A histidine on one of the target's helices marks this binding site, which runs from a helical surface rich in methionine and other nonpolar residues across to neighbouring strands. The target is a DUF4864 domain-containing protein from Marivivens, possibly just one domain of it, and the binder is a nanobody.

Target sequence: MKTPIALILSLAALPVAAQDTSAIADIIDEQMQAFEARDIDRAFSFASPSLQRMFGSAEIFGHMVENGYSTVWNNTSVSYLALRQERGQWVQRVMVQDAEGAIVLFDYYMIENGDSWQIDAVTPIDVPAGMA

Starting nanobody: QVQLQESGGGLVQAGGSLRLSCAASAADFSSYYMGWYRQAPGKERAAAAAAAPGGSTPAADSVKGRFTISRDNAKNTVYLQMNSLKPEDTAVYYCAAIPLAYLGIIYWGQGTQVTVSS

Residues are numbered sequentially along each chain, not by an antibody scheme. Nothing here is measured in a lab: every structure is predicted, and every effect is judged from the computed interface.

At the start, that histidine, H63, hydrogen-bonds to the nanobody's Y33 and S56, while CDR3 reaches from the target's M54 and F55 over to its strands. Each round tests one mutation against the parent sequence, the best design so far.

The first round makes A52Q in CDR2, a predicted loss. The alanine rests against the target's N67, whereas with glutamine the nanobody has no reliable placement. Glutamine could in principle hydrogen-bond to an asparagine, but the space may only admit something short.

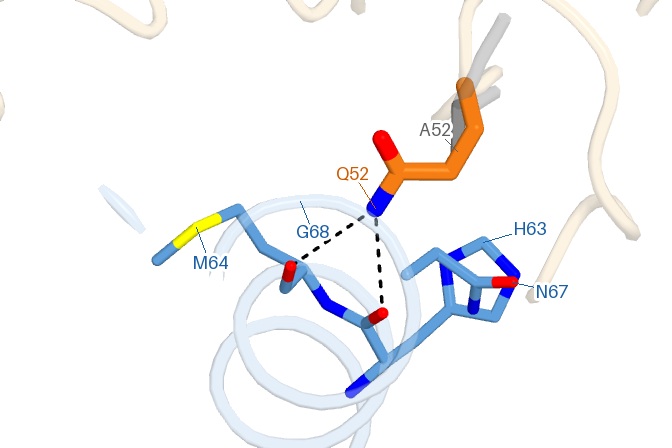
A52Q beside the target's H63, M64, N67 and G68, with the old side chain in gray, the new one in orange and target residues in blue. These views use one predicted model apiece and draw its polar contacts as dashes; the text goes by what most predictions agree on, which may be fewer bonds.

L103D, in CDR3, is predicted to weaken binding sharply. The leucine nestles among the target's F55, M64, Y69 and V122, and its backbone hydrogen-bonds to that of V122. The variant yields no dependable complex, probably because a charged aspartate is costly to bury in such oily surroundings.

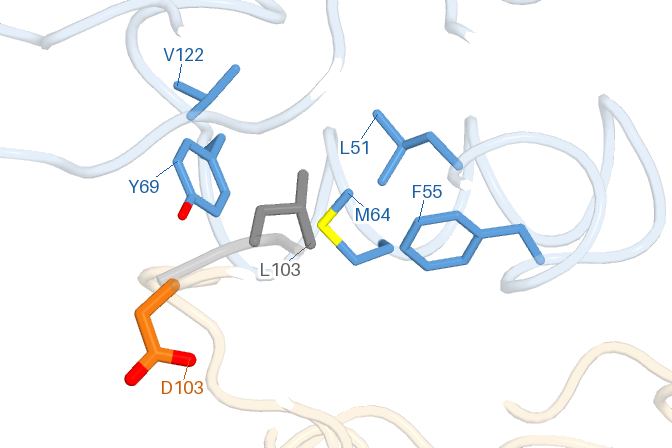
L103D laid onto the parent's pose, with the target's L51, F55, M64, Y69 and V122.

Next comes A101Y in CDR3, which brings a predicted gain. The alanine's backbone hydrogen-bonds to the target's T123; the tyrosine lacks that bond and only grazes T123 and P124. A ring might usefully cover this strand, but such light contact does not explain the result. A101Y joins the parent sequence.

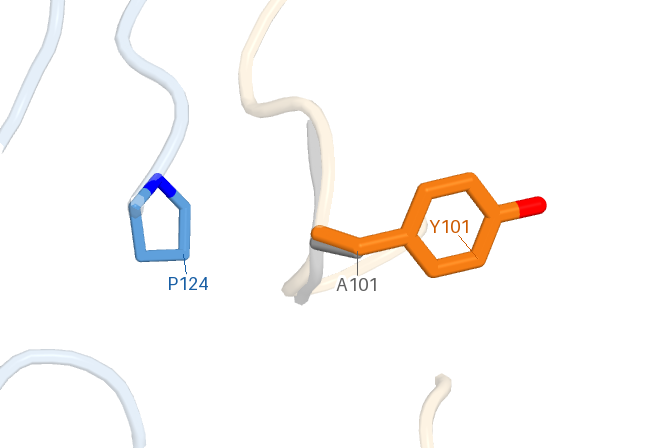
A101Y next to the target's P124.

With G104K, the predicted loss is large. This CDR3 glycine lies in faint contact with the target's L51, M54, D120 and A121, and lysine leaves the binding mode uncertain. Although D120 offers an opposite charge, the loop may lack room for a long side chain, or may need glycine's backbone freedom.

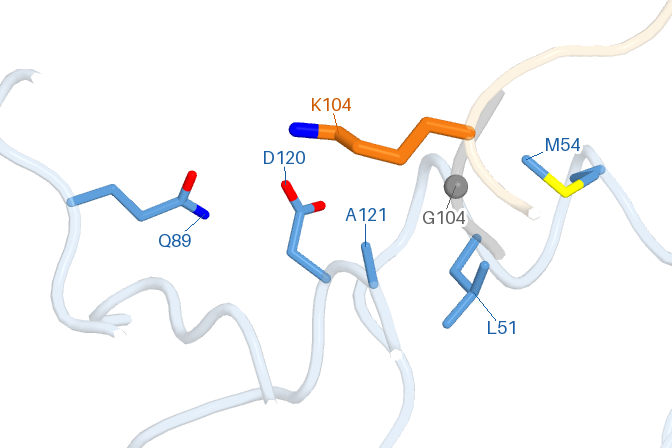
G104K among the target's L51, M54, Q89, D120 and A121.

L100Y, also in CDR3, is predicted to weaken binding considerably. The parent's leucine makes a backbone hydrogen bond to the target's Y69, and no convincing pose emerges with tyrosine. Either residue could supply that bond, so side-chain shape may govern how the loop settles here.

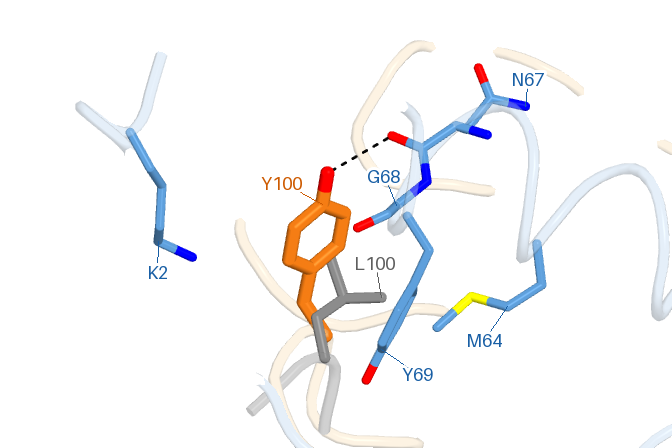
L100Y with the target's K2, M64, N67, G68 and Y69.

A large predicted loss follows Y33I in CDR1. The tyrosine hydrogen-bonds to the target's H63 and the backbone of I60 while leaning on H63 and M64. Isoleucine, which gives no trustworthy complex, has neither a hydroxyl nor a broad ring, so it probably forfeits both polar anchoring and packing.

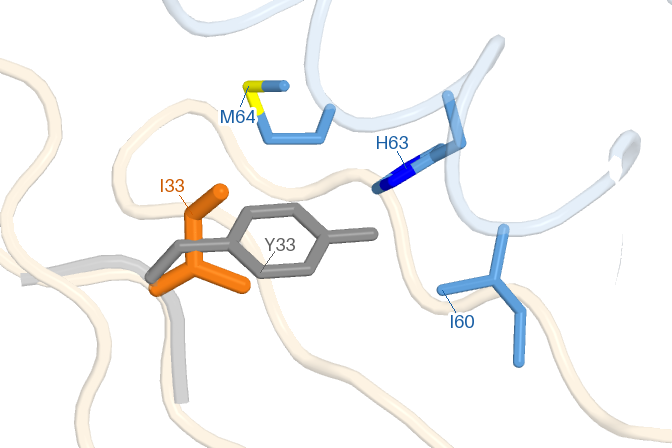
Y33I laid onto the parent's pose, with the target's I60, H63 and M64.

Y102F removes just a hydroxyl from CDR3 and is predicted to weaken binding greatly. The tyrosine sits against the target's A121, while the phenylalanine variant cannot be placed with confidence. The hydroxyl seems to matter, although no hydrogen bond is modelled that would say why.

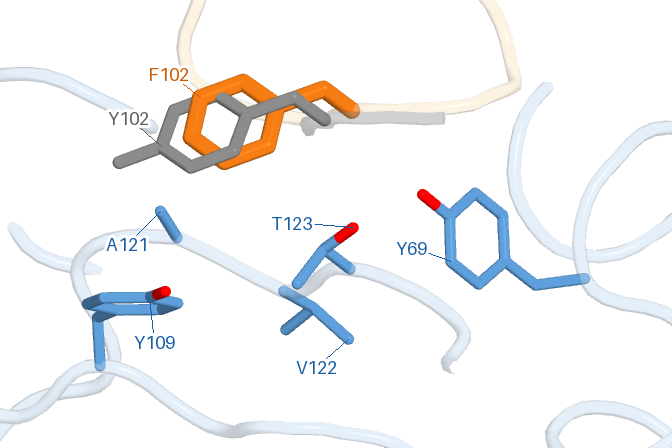
Y102F near the target's Y69, Y109, A121, V122 and T123.

Returning to position 101, Y101W produces a large predicted loss. Tryptophan skims the target's T123 and P124 as tyrosine does, and brushes Y69 too. These contacts leave the drop unexplained, but a bigger ring is evidently not enough.

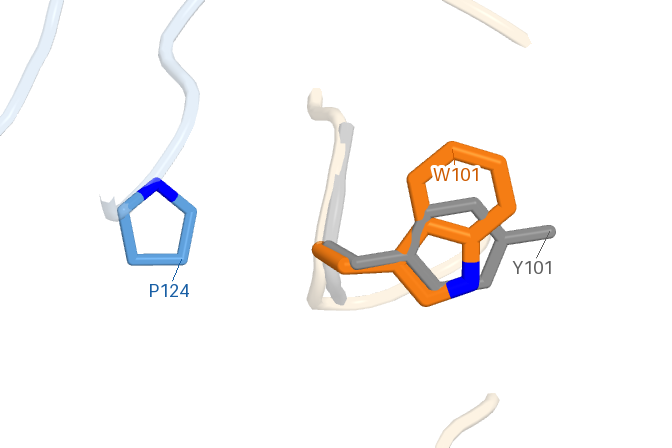
Y101W beside the target's P124.

For L100V, the outcome is a steep predicted loss. The leucine's backbone bond to the target's Y69 gives way to an unresolved pose. Since both the bulkier tyrosine and the shorter, beta-branched valine fare badly, the position appears to need leucine's particular length and shape.

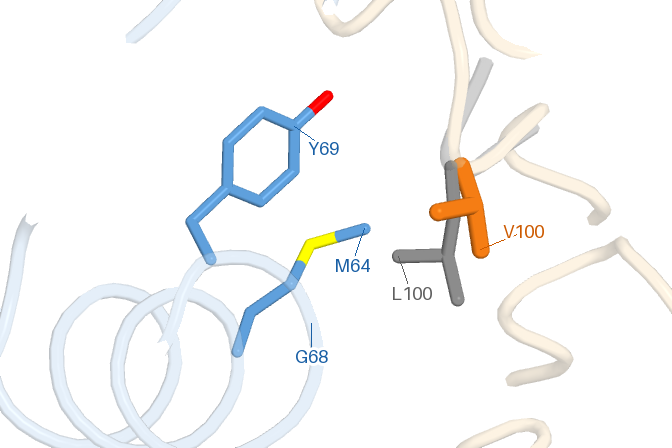
L100V with the target's M64, G68 and Y69.

Y101V is predicted to weaken binding by a wide margin. The tyrosine's light touch on the target's T123 and P124 is replaced by no reliable arrangement at all. Tyrosine outranks alanine, valine and tryptophan here, suggesting a specific fit rather than a simple preference for size or greasiness.

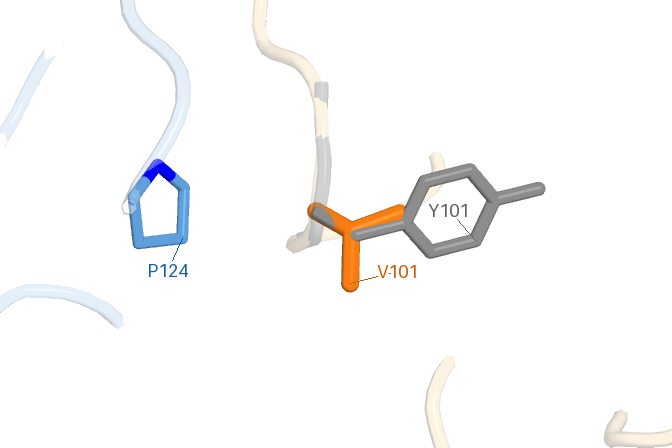
Y101V next to the target's P124.

The CDR3 mutation I105R is predicted to strengthen binding. Both side chains make only glancing contact with the target's M54, and arginine forms no modelled salt bridge. One possibility is that a flexible, charged residue suits a spot so little engaged with the target. I105R is carried forward alongside A101Y.

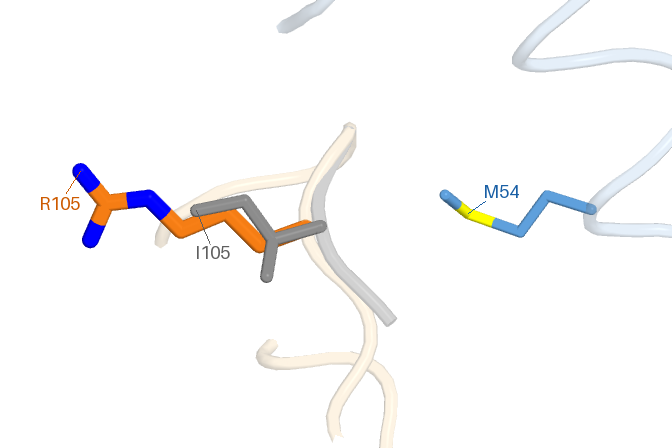
I105R beside the target's M54.

Y102F is tried on this new parent sequence, and the predicted loss is again large. The tyrosine now lies against the target's A121 and T123, and phenylalanine once more gives no credible pose. The same result in two backgrounds strengthens the case for the hydroxyl.

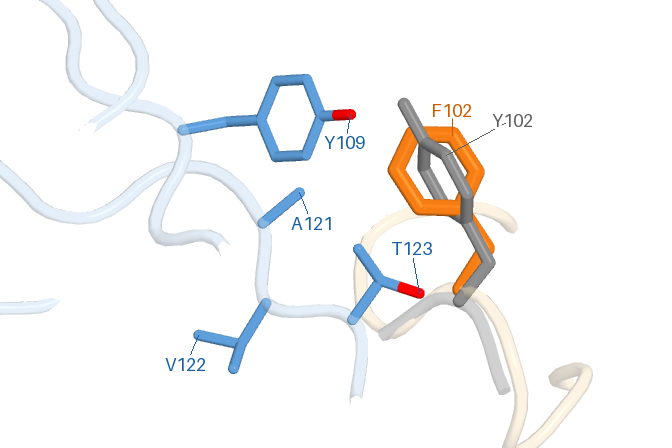
Y102F in the R105 background, near the target's Y109, A121, V122 and T123.

Y102R is predicted to weaken binding, though less severely. In place of tyrosine's packing on the target's A121 and T123, arginine makes loose contacts with Y69, Y109, A121, V122 and T123. The nanobody's S56 also stops resting on H63. A long side chain with a polar tip may partly imitate tyrosine, without the snug fit of its ring.

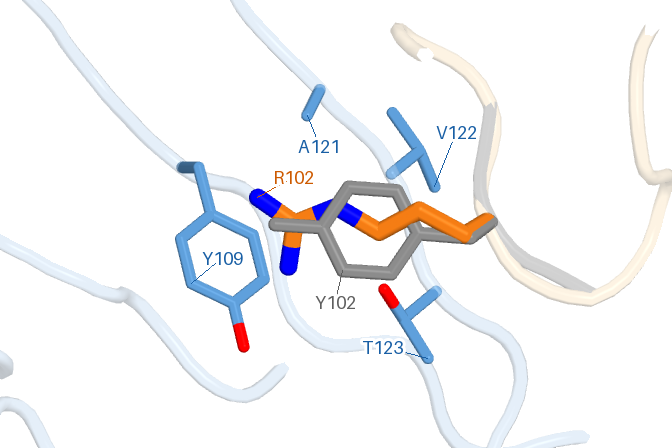
Y102R with the target's Y109, A121, V122 and T123.

R105Y results in a large predicted loss. Tyrosine, like arginine, hardly reaches the target's M54. Elsewhere, the nanobody's Y101 gains a backbone hydrogen bond to T123, while its Y33 loses packing against I60. These shifts do not clearly account for the drop, and they show that an added hydrogen bond need not mean a better design.

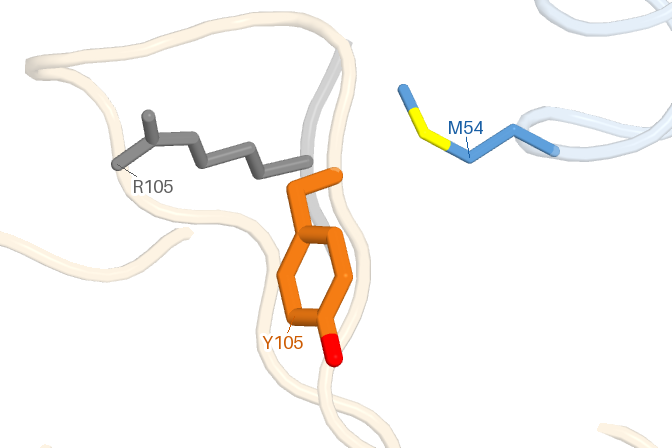
R105Y beside the target's M54.

With Y102W, binding is predicted to weaken substantially. Tryptophan presses against the target's Y109 and T123, where tyrosine uses A121 and T123. The nanobody's L103 gains a backbone hydrogen bond to Y69, but its Y33 loses packing on I60 and its S56 no longer hydrogen-bonds to H63. The larger ring may nudge the whole nanobody, disturbing contacts over on the helix.

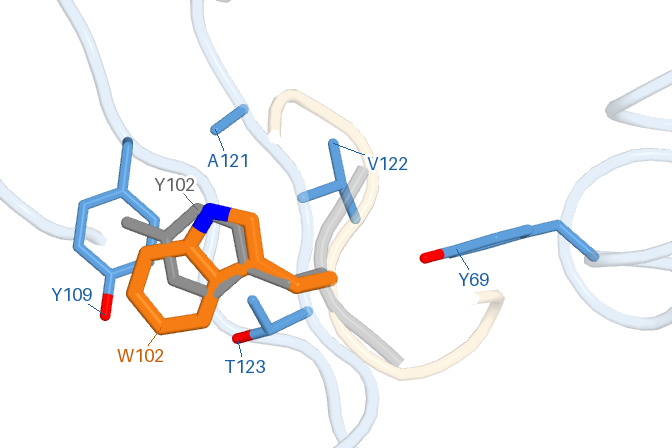
Y102W near the target's Y69, Y109, A121, V122 and T123.

R105F gives a heavy predicted loss. Arginine's marginal contact with the target's M54 offers little to lose, yet the phenylalanine variant has no settled pose. Arginine now outranks isoleucine, tyrosine and phenylalanine, consistent with a position that prefers charge or flexibility to nonpolar bulk.

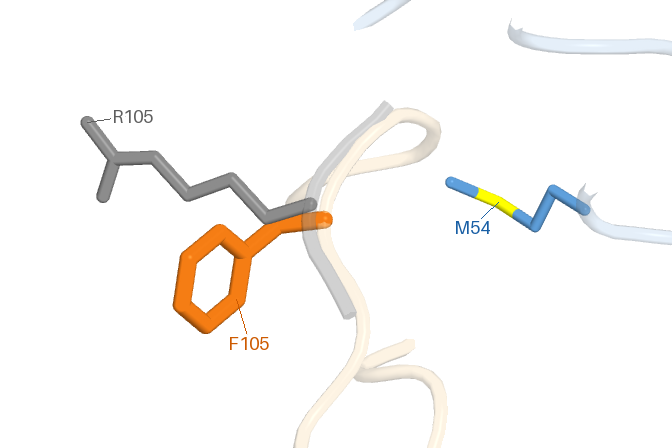
R105F next to the target's M54.

In CDR2, P58A delivers a large predicted gain. Proline lies against the target's I60 and H63, and alanine keeps only the H63 contact. The nanobody's T57 gains a backbone hydrogen bond to H63, while its Y33 loses packing on I60 and its S56 loses packing on H63. Removing proline's constraint plausibly lets the backbone adjust toward the histidine. P58A enters the parent sequence.

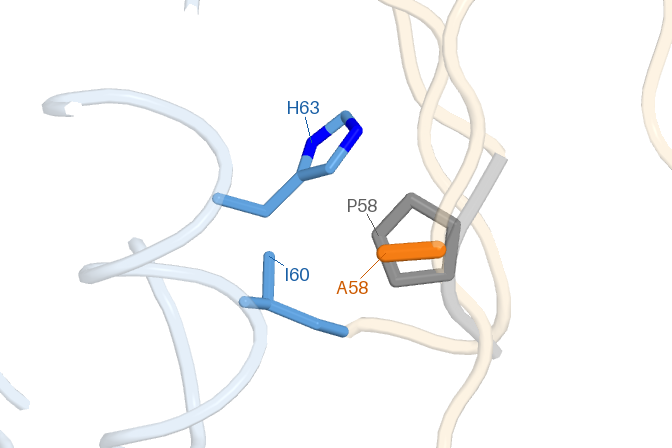
P58A with the target's I60 and H63.

The best design overall combines P58A, A101Y and I105R. It has a confidently modelled interface and is predicted to bind far better than the starting nanobody.

Final nanobody: QVQLQESGGGLVQAGGSLRLSCAASAADFSSYYMGWYRQAPGKERAAAAAAAPGGSTAAADSVKGRFTISRDNAKNTVYLQMNSLKPEDTAVYYCAAIPLYYLGRIYWGQGTQVTVSS

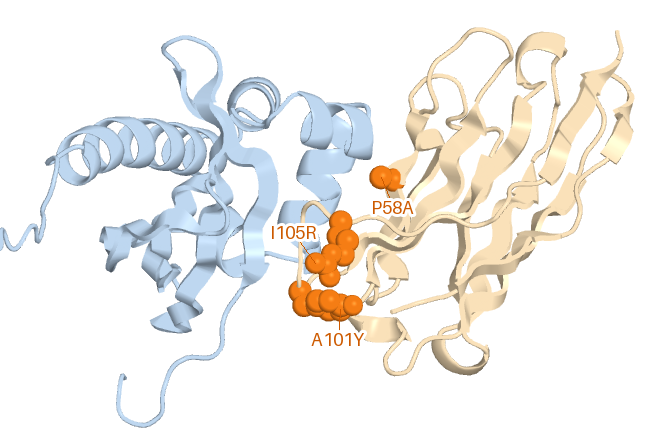
The whole final complex, with the target in pale blue, the nanobody in pale orange and side chains that differ from the start as orange spheres.

For this target, the predictions favor a binder that surrounds H63 with hydrogen bonds, supplied here by Y33, S56 and the backbone of T57. They favor tyrosine at binder position 33, and alanine over glutamine at 52 and over proline at 58. In CDR3, they favor leucine at 103 to fill the nonpolar patch of the target's F55, M64, Y69 and V122, leucine at 100 beside it, and glycine at 104. Tyrosine is preferred at both 101 and 102, along the target's strand, and arginine at 105, though the contacts explain these choices only in part.

Other modelled contacts go untested: the binder's Y37, I98 and I106 gather on the target's M54, and its K64 forms a salt bridge with the target's E59, which also lies near the binder's like-charged D61. The predictions disfavor a negative charge at 103, lysine at 104, aromatic rings at 105 and even conservative-looking replacements at 100 to 102.